# Designing a minibinder against a response regulator receiver domain

A proline flanked by a lysine and a tyrosine sits in a surface loop of the target, a response regulator receiver domain-containing protein from Pseudomonadota. Structures and binding outcomes alike are computed here, not measured.

Target sequence: MGSGELTGVRVLLVEDECIVAMLGEDVLSEAGCRVTVAMRLSEALRAAEESDLDVAILDVNLGNETSYPVAELLEERKIPFIFATGYASAGLAGSYAEHPCVQKPYDPGQLLAAARAVIGT

Starting design, a helical minibinder of 73 residues: SRKRAIEYMKSYFTDEDWEIVLKEARELAKRDYSREEIEKAAEELRELFKGTSPISAKILEYILFKLIYYLRN

Predicted structure:
């Protein structure tokens, strides 16, 4: 199994689309990650505050809200993260305009590469 | 939870449309596909299904990615 470099990595995946969350959880878990999925902003904030995490993957849009409050909390805790955006960088605002992101729809290889790149810093 | 994911994806489609999705995923799983090929397949399916199983092309891409992943793993 080619999953050694992500084995045991604790990932927060913030994604409100069930199919996307299911794909991400499957791919990351098969790579050896311990995945926490949050589909609503309140769940994501709680996980970002209370969980021991190595990395997070944040969908920018969560229905009528954004994940920026989660990003702020992760920055405070010095937990690396990436955004997942629906279109080019048009959805990233303010100080996050240059933040690392993966464009949706992403395939399994893109997701793993993005997670590795953020952790590898 | 593979069974749950399959049941959820299947709920987007008529039985007939689902069989077409499965066929497309099987063909794609046999080879090294490009991202462009997934995008084209999803748009063709969206157009084909617009009168029976309306669904966005982006969600179809994720469904294809997930089915291919299951077929290969």
């Amino acid at each position: 199994m080619g999953s050694g470099e992500l084995t045991g990595v604790r990932v927060l995946l913030v994604e409100d689309e069930c199919i996307v969350a299911m794909l991400g959880e499957d791919v990351l878990s098969e790579a050896g990650c311990r995945v926490t999925v949050a589909m609503r902003l309140s769940e994501a904030l709680r996980a970002a505050e209370e969980s021991d995490l190595d990395v997070a993957i944040l969908d920018v849009n969560l229905g009528n809200e954004t994940s920026y409050p989660v990003a702020e909390l992760l920055e405070e805790r010095k937990i690396p993260f990436i955004f997942a955006t629906g279109y080019a960088s048009a959805g990233l605002a303010g100080s996050y305009a240059e933040h690392p992101c993966v464009q949706k729809p992403y395939d399994p290889g893109q997701l793993l590469a993005a997670a590795r790149a953020v952790i590898g810093t | 939870s593979r069974k749950r994911a399959i049941e959820y994806m299947k709920s987007y489609f008529t039985d007939e449309d689902w069989e077409i999705v499965l066929k497309e995923a099987r063909e794609l799983a046999k080879r090294d596909y490009s991202r462009e090929e997934i995008e084209k397949a999803a748009e063709e399916l969206r157009e084909l299904f617009k009168g029976t199983s309306p669904i966005s092309a982006k969600i179809l891409e994720y469904i294809l990615f997930k089915l291919i992943y299951y077929l290969r793993n």

That proline is the target's Pro105. Every change below is made in the binder, and each mutant is compared with the parent sequence, meaning the best design up to that point.

## Phe65His

Should we expect Phe65His, in the binder's fourth helix, to boost binding? No, expect a decline. Neither the starting design nor this mutant can be placed reliably on the target, so contacts cannot explain the loss. Phe65 stays.

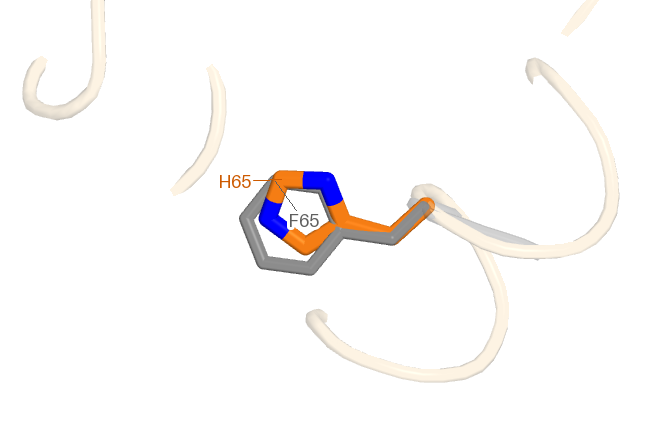
Phe65His is shown with the old side chain gray and the new one orange; target residues, blue in other close-ups, are too distant to appear. Here and below, any dashes link polar atoms that lie close in one sampled model; the description keeps to bonds found in a majority of the models.

## Tyr62Glu

Is predicted binding enhanced by Tyr62Glu? No, it is diminished. An aromatic ring in the fourth helix gives way to a negative charge, but both modelled complexes are too uncertain to show why that matters. Tyr62 is retained.

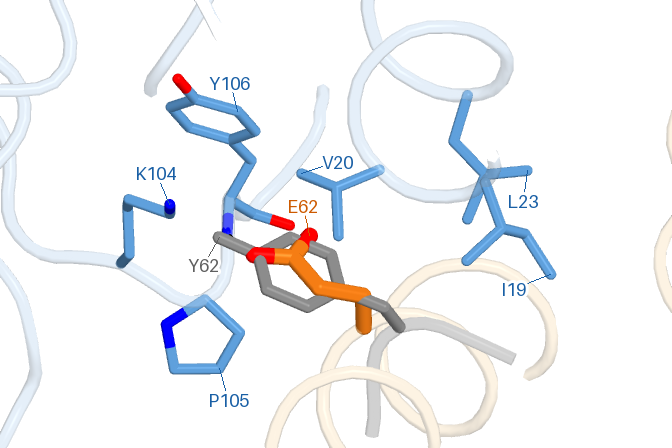
Tyr62Glu is shown with the target's Ile19, Val20, Leu23, Lys104, Pro105 and Tyr106.

## Tyr8Ala

Is Tyr8Ala predicted to bind better than the parent sequence, worse, or the same? Better. The binder, previously without a dependable placement, now settles with Ala8 of its first helix against the target's Met22. A methyl group may fit where the bulky tyrosine cannot. Tyr8Ala is carried forward.

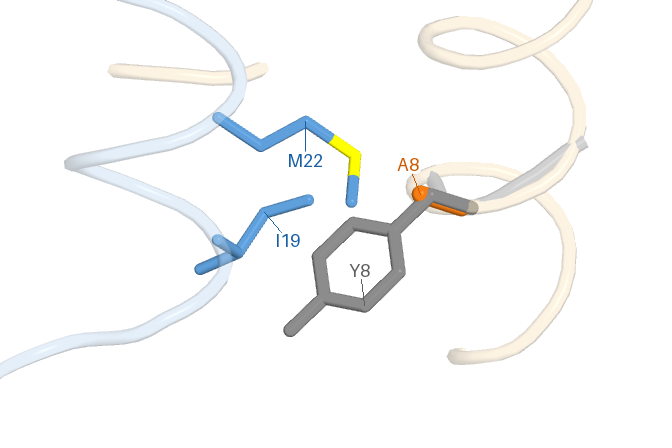
Tyr8Ala is shown with the target's Ile19 and Met22, the old binder overlaid on the new placement.

## Ala5Lys

Would you agree that Ala5Lys should make a better binder than the parent sequence? Disagree; it is predicted to bind worse. Ala5, in the first helix, only grazes the target's Met22, Leu23 and Asp26, whereas lysine rests against Met22. The binder's Met9 shifts from target Leu23 to Ile19, its Arg2 loses a salt bridge to target Glu30, and its Lys66 loses a hydrogen bond to the Leu23 backbone. The longer side chain seems to displace the binder, and Ala5 stays.

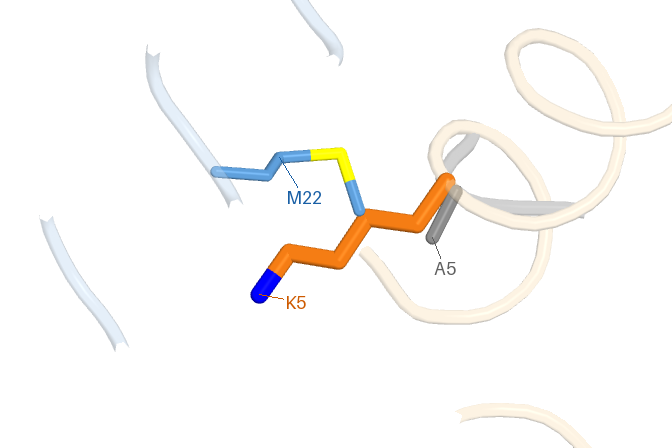
Ala5Lys is shown with the target's Met22, the old binder overlaid on the new placement.

## Ser1Arg

Would Ser1Arg hurt the binder's grip on the target? No, predicted binding holds steady. Ser1, in the loop at the start of the chain, hydrogen-bonds through its backbone to the target's Asp26. Arginine instead lies against target Ser29 and bonds to its backbone, apparently an even trade. The change is not kept.

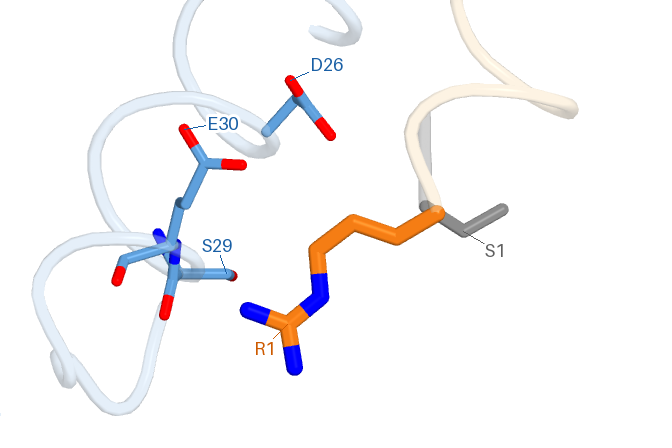
Ser1Arg is shown with the target's Asp26, Ser29 and Glu30.

## Ser1Ala

Should we expect Ser1Ala to strengthen binding? No, expect essentially no difference. The backbone hydrogen bond to the target's Asp26 fades to a glancing contact. Since serine, arginine and alanine fare alike, this terminal position probably contributes little. Ser1 remains.

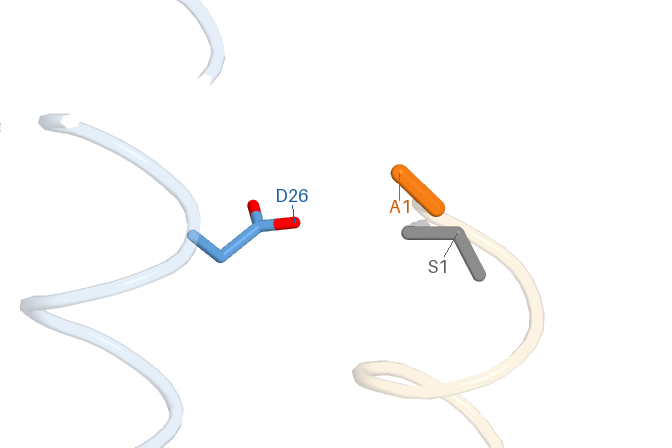
Ser1Ala is shown beside the target's Asp26.

## Phe65His with Ala8 in place

Does Phe65His enhance predicted binding now that the parent sequence carries Ala8? No, it diminishes it greatly. Phe65 lies across the target's loop residues Pro105, Tyr106 and Asp107, and with histidine the binder has no reliable placement. The smaller, more polar ring is presumably a poor cover for this loop. Phe65 stays.

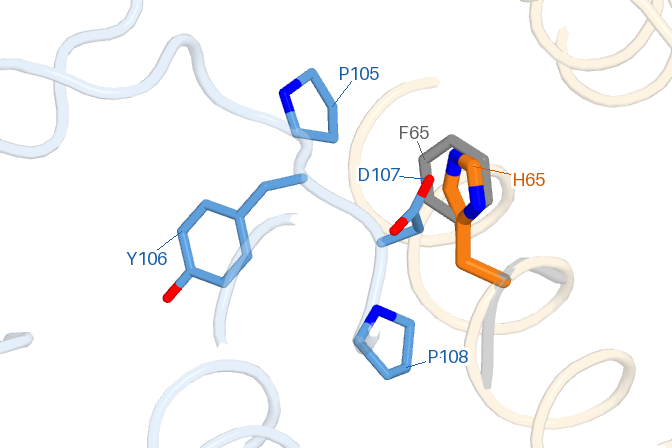
Phe65His is overlaid on the parent's placement, with the target's Pro105, Tyr106, Asp107 and Pro108.

## Phe65Met

For predicted binding, is Phe65Met better, worse, or the same as the parent sequence? Worse. The packing of Phe65 against the target's loop again gives way to an uncertain complex. Methionine is nonpolar but flexible, so the two replacements together suggest that the loop favors a side chain both flat and hydrophobic. The change is dropped.

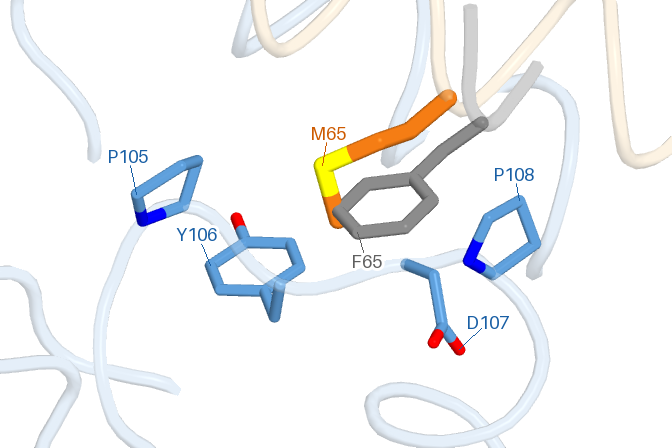
Phe65Met is shown with the target's Pro105, Tyr106, Asp107 and Pro108.

## Arg4Phe

Suppose someone claims that Arg4Phe improves on the parent sequence; do you agree? Disagree; predicted binding is far worse. Arg4, in the first helix, forms a salt bridge with the target's Glu25. Phenylalanine cannot pair with that charge, and the mutant finds no convincing position on the target. The bridge may help orient the helix, and Arg4 is retained.

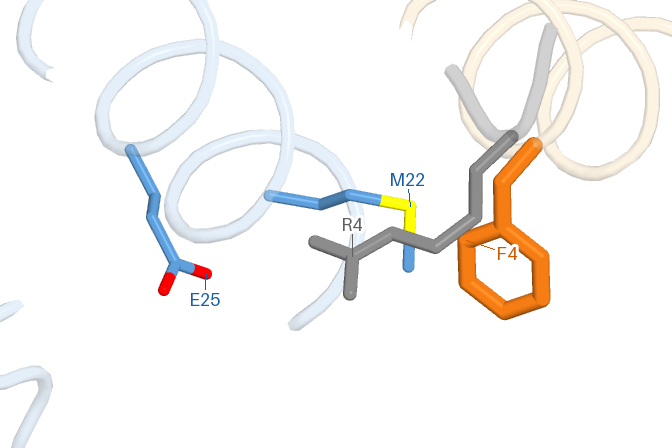
Arg4Phe is shown with the target's Met22 and Glu25.

## Tyr62Leu

Would Tyr62Leu loosen the binder's hold? Yes, it is expected to weaken binding. Tyr62 touches the target's Val20, Pro105 and Tyr106, spanning a helix and the loop. Leucine keeps Val20 and Pro105 but exchanges Tyr106 for Leu23. As glutamate also fares worse here, the reach and broad face of the aromatic ring probably matter. Tyr62 stays.

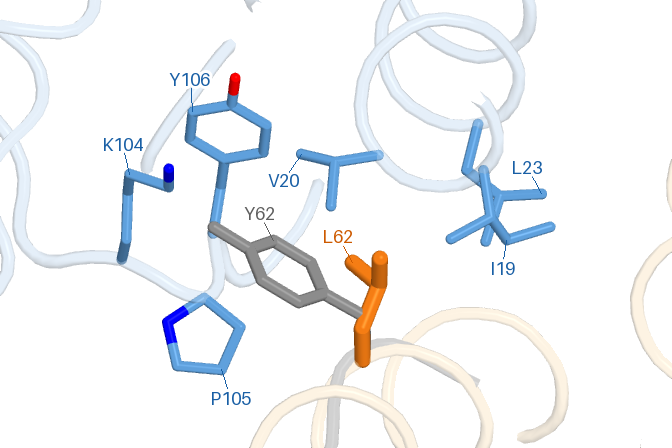
Tyr62Leu is shown with the target's Ile19, Val20, Leu23, Lys104, Pro105 and Tyr106.

## Glu61Gln

Should we expect a boost in binding from Glu61Gln? Yes, a boost is predicted. Both side chains rest against the target's Pro105 from the fourth helix, so the contacts do not explain the gain. One possibility is that a neutral amide is easier than a charge to hold beside the nonpolar proline ring. Glu61Gln joins the parent sequence.

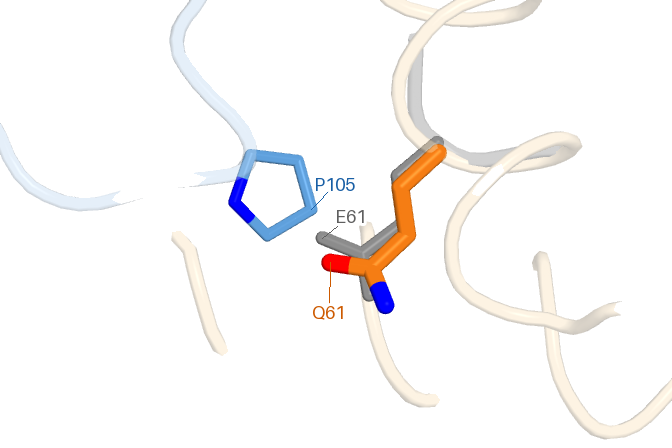
Glu61Gln is shown beside the target's Pro105.

## Tyr70Arg

Is modelled binding enhanced in the Tyr70Arg mutant? No, it is essentially unaltered. Tyr70, in the fourth helix, hydrogen-bonds to the target's Asp26, while arginine only brushes Glu30. The binder's Ser1 and Ile59 lose their contacts with target Asp26 and Glu17, respectively. However, its Lys66 gains a salt bridge to target Glu30, and its Lys58 is no longer close to the like charge of target Lys104. These effects may cancel, and Tyr70 remains.

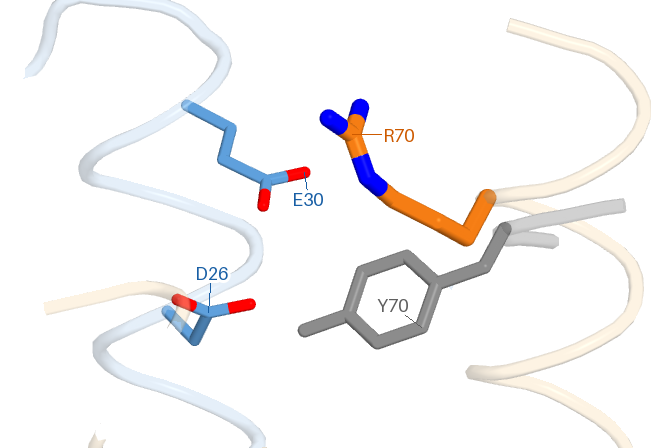
Tyr70Arg is shown with the target's Asp26 and Glu30.

## Lys58Glu

Does Lys58Glu leave predicted binding better, worse, or the same? Better. Lys58, in the fourth helix, leans on the target's Pro105 but brings its positive charge close to that of target Lys104. Glutamate makes only faint contact with either and forms no salt bridge, so relief from repulsion is the likely benefit. Lys58Glu is carried forward.

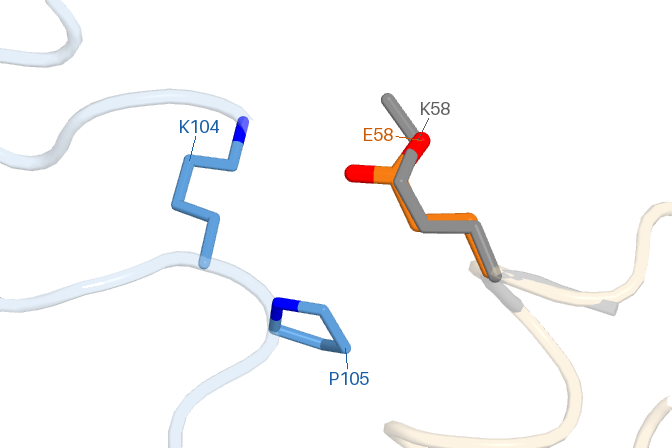
Lys58Glu is shown with the target's Lys104 and Pro105.

## Lys66Tyr

Would you agree that Lys66Tyr should make a better binder than the parent sequence? Agree; it is predicted to bind better. Lys66, in the fourth helix, touches the target's Leu23 and Asp26, hydrogen-bonding to the backbone of the first and forming a salt bridge with the second. Tyrosine instead nestles among target Leu23, Gly24, Val27 and Pro108. The binder's Tyr69 also reaches target Leu112, although its Arg35 loses a hydrogen bond to target Gln110. Covering this nonpolar patch appears to outweigh the lost polar bonds, and Lys66Tyr is kept.

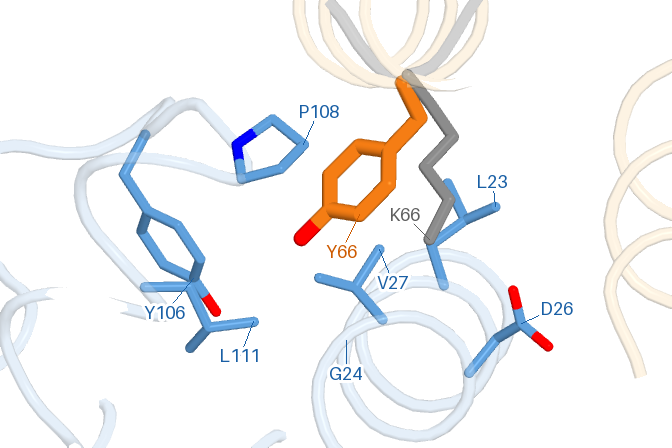
Lys66Tyr is shown with target residues including Leu23, Gly24, Asp26, Val27 and Pro108.

## Tyr66Arg

Would Tyr66Arg hurt the binder's grip? Yes, predicted binding weakens sharply. Arginine still touches the target's Leu23 and Val27 and forms salt bridges with Asp26 and Glu30, but it leaves Gly24 and Pro108. The binder's Arg35 regains target Gln110, while its Tyr69 loses target Val27 and Leu112 and its Arg2 loses a backbone hydrogen bond to Asp26. As with lysine, charge pairing seems a poor substitute for a ring that fills the patch. Tyr66 stays.

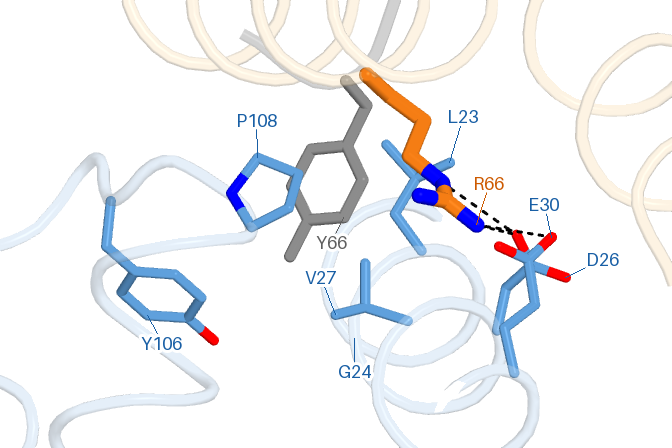
Tyr66Arg is shown with target residues including Leu23, Gly24, Asp26, Val27, Glu30 and Pro108.

## Glu58Phe

Should we expect Glu58Phe to boost binding? No, expect about the same. Phenylalanine lies against the target's Lys104 and Pro105, which glutamate scarcely reaches, and the binder's Arg35 bonds to target Gln110 again. That such different side chains fare alike suggests that the main benefit at this position is being rid of lysine's positive charge. Glu58 is retained.

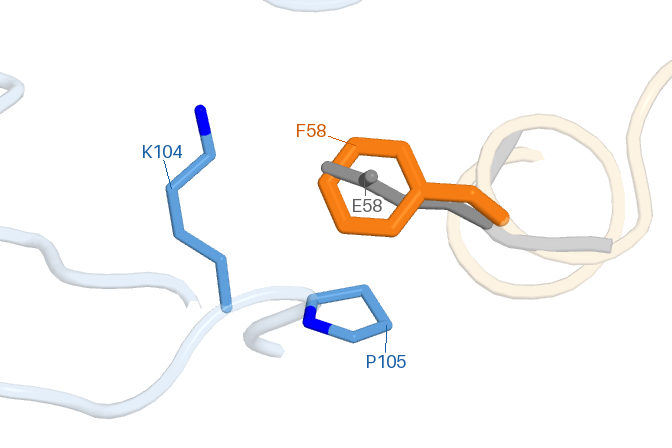
Glu58Phe is shown with the target's Lys104 and Pro105.

## Ala5Asn

Is computed binding enhanced by Ala5Asn? No, it is diminished. In this parent sequence, Ala5 sits against the target's Asp26. Asparagine instead contacts target Met22 and Leu23 and hydrogen-bonds to the Met22 backbone. Meanwhile the binder's Arg2, Tyr66 and Tyr69 lose contacts with target Asp26, Gly24 and Leu112, respectively. Like lysine, a larger residue here seems to gain local contact at the expense of the wider fit. Ala5 stays.

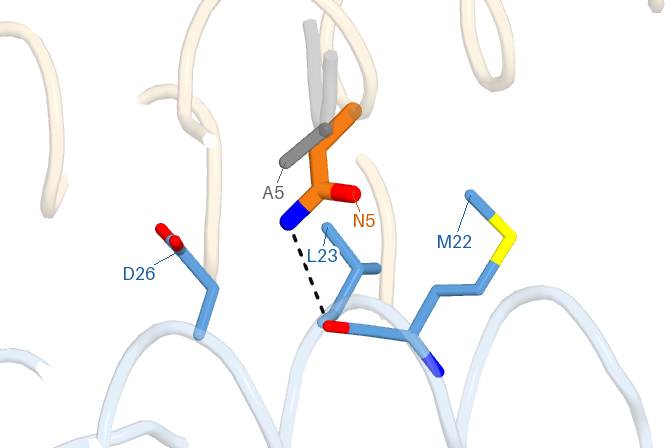
Ala5Asn is shown with the target's Met22, Leu23 and Asp26.

## Tyr8Ala + Lys58Glu + Glu61Gln + Lys66Tyr

The best design overall combines these four changes. It is predicted to bind far better than the starting design, and its interface is modelled with confidence.

Final sequence: SRKRAIEAMKSYFTDEDWEIVLKEARELAKRDYSREEIEKAAEELRELFKGTSPISAEILQYILFYLIYYLRN

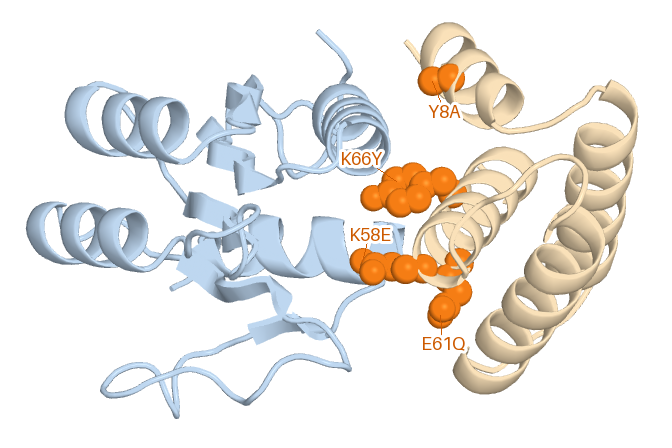
The whole final complex is shown with the target pale blue, the binder pale orange, and the side chains that differ from the start as orange spheres.

## What this target wants from a binder

The predictions favor a row of aromatic rings on the binder's fourth helix: Tyr62 against target Val20, Pro105 and Tyr106, Phe65 over the Pro105 loop, and Tyr66 among target Leu23, Gly24, Val27 and Pro108. The binder's Met9, Tyr12, Ile59 and Tyr69 extend the packing, though none is varied here. Near the target's Lys104 and Pro105, the predictions prefer neutral glutamine to glutamate at binder position 61, and accept either glutamate or phenylalanine at 58.

On the first helix, they favor small alanines at positions 5 and 8. They also prefer arginine to phenylalanine at 4, although its salt bridge to target Glu25 is not among the final contacts. Binder positions 1 and 70 tolerate the replacements tried.

The predictions argue against bulk at binder positions 5 and 8, a positive charge facing target Lys104, and giving up the large rings at 62, 65 or 66, even when a replacement offers new salt bridges.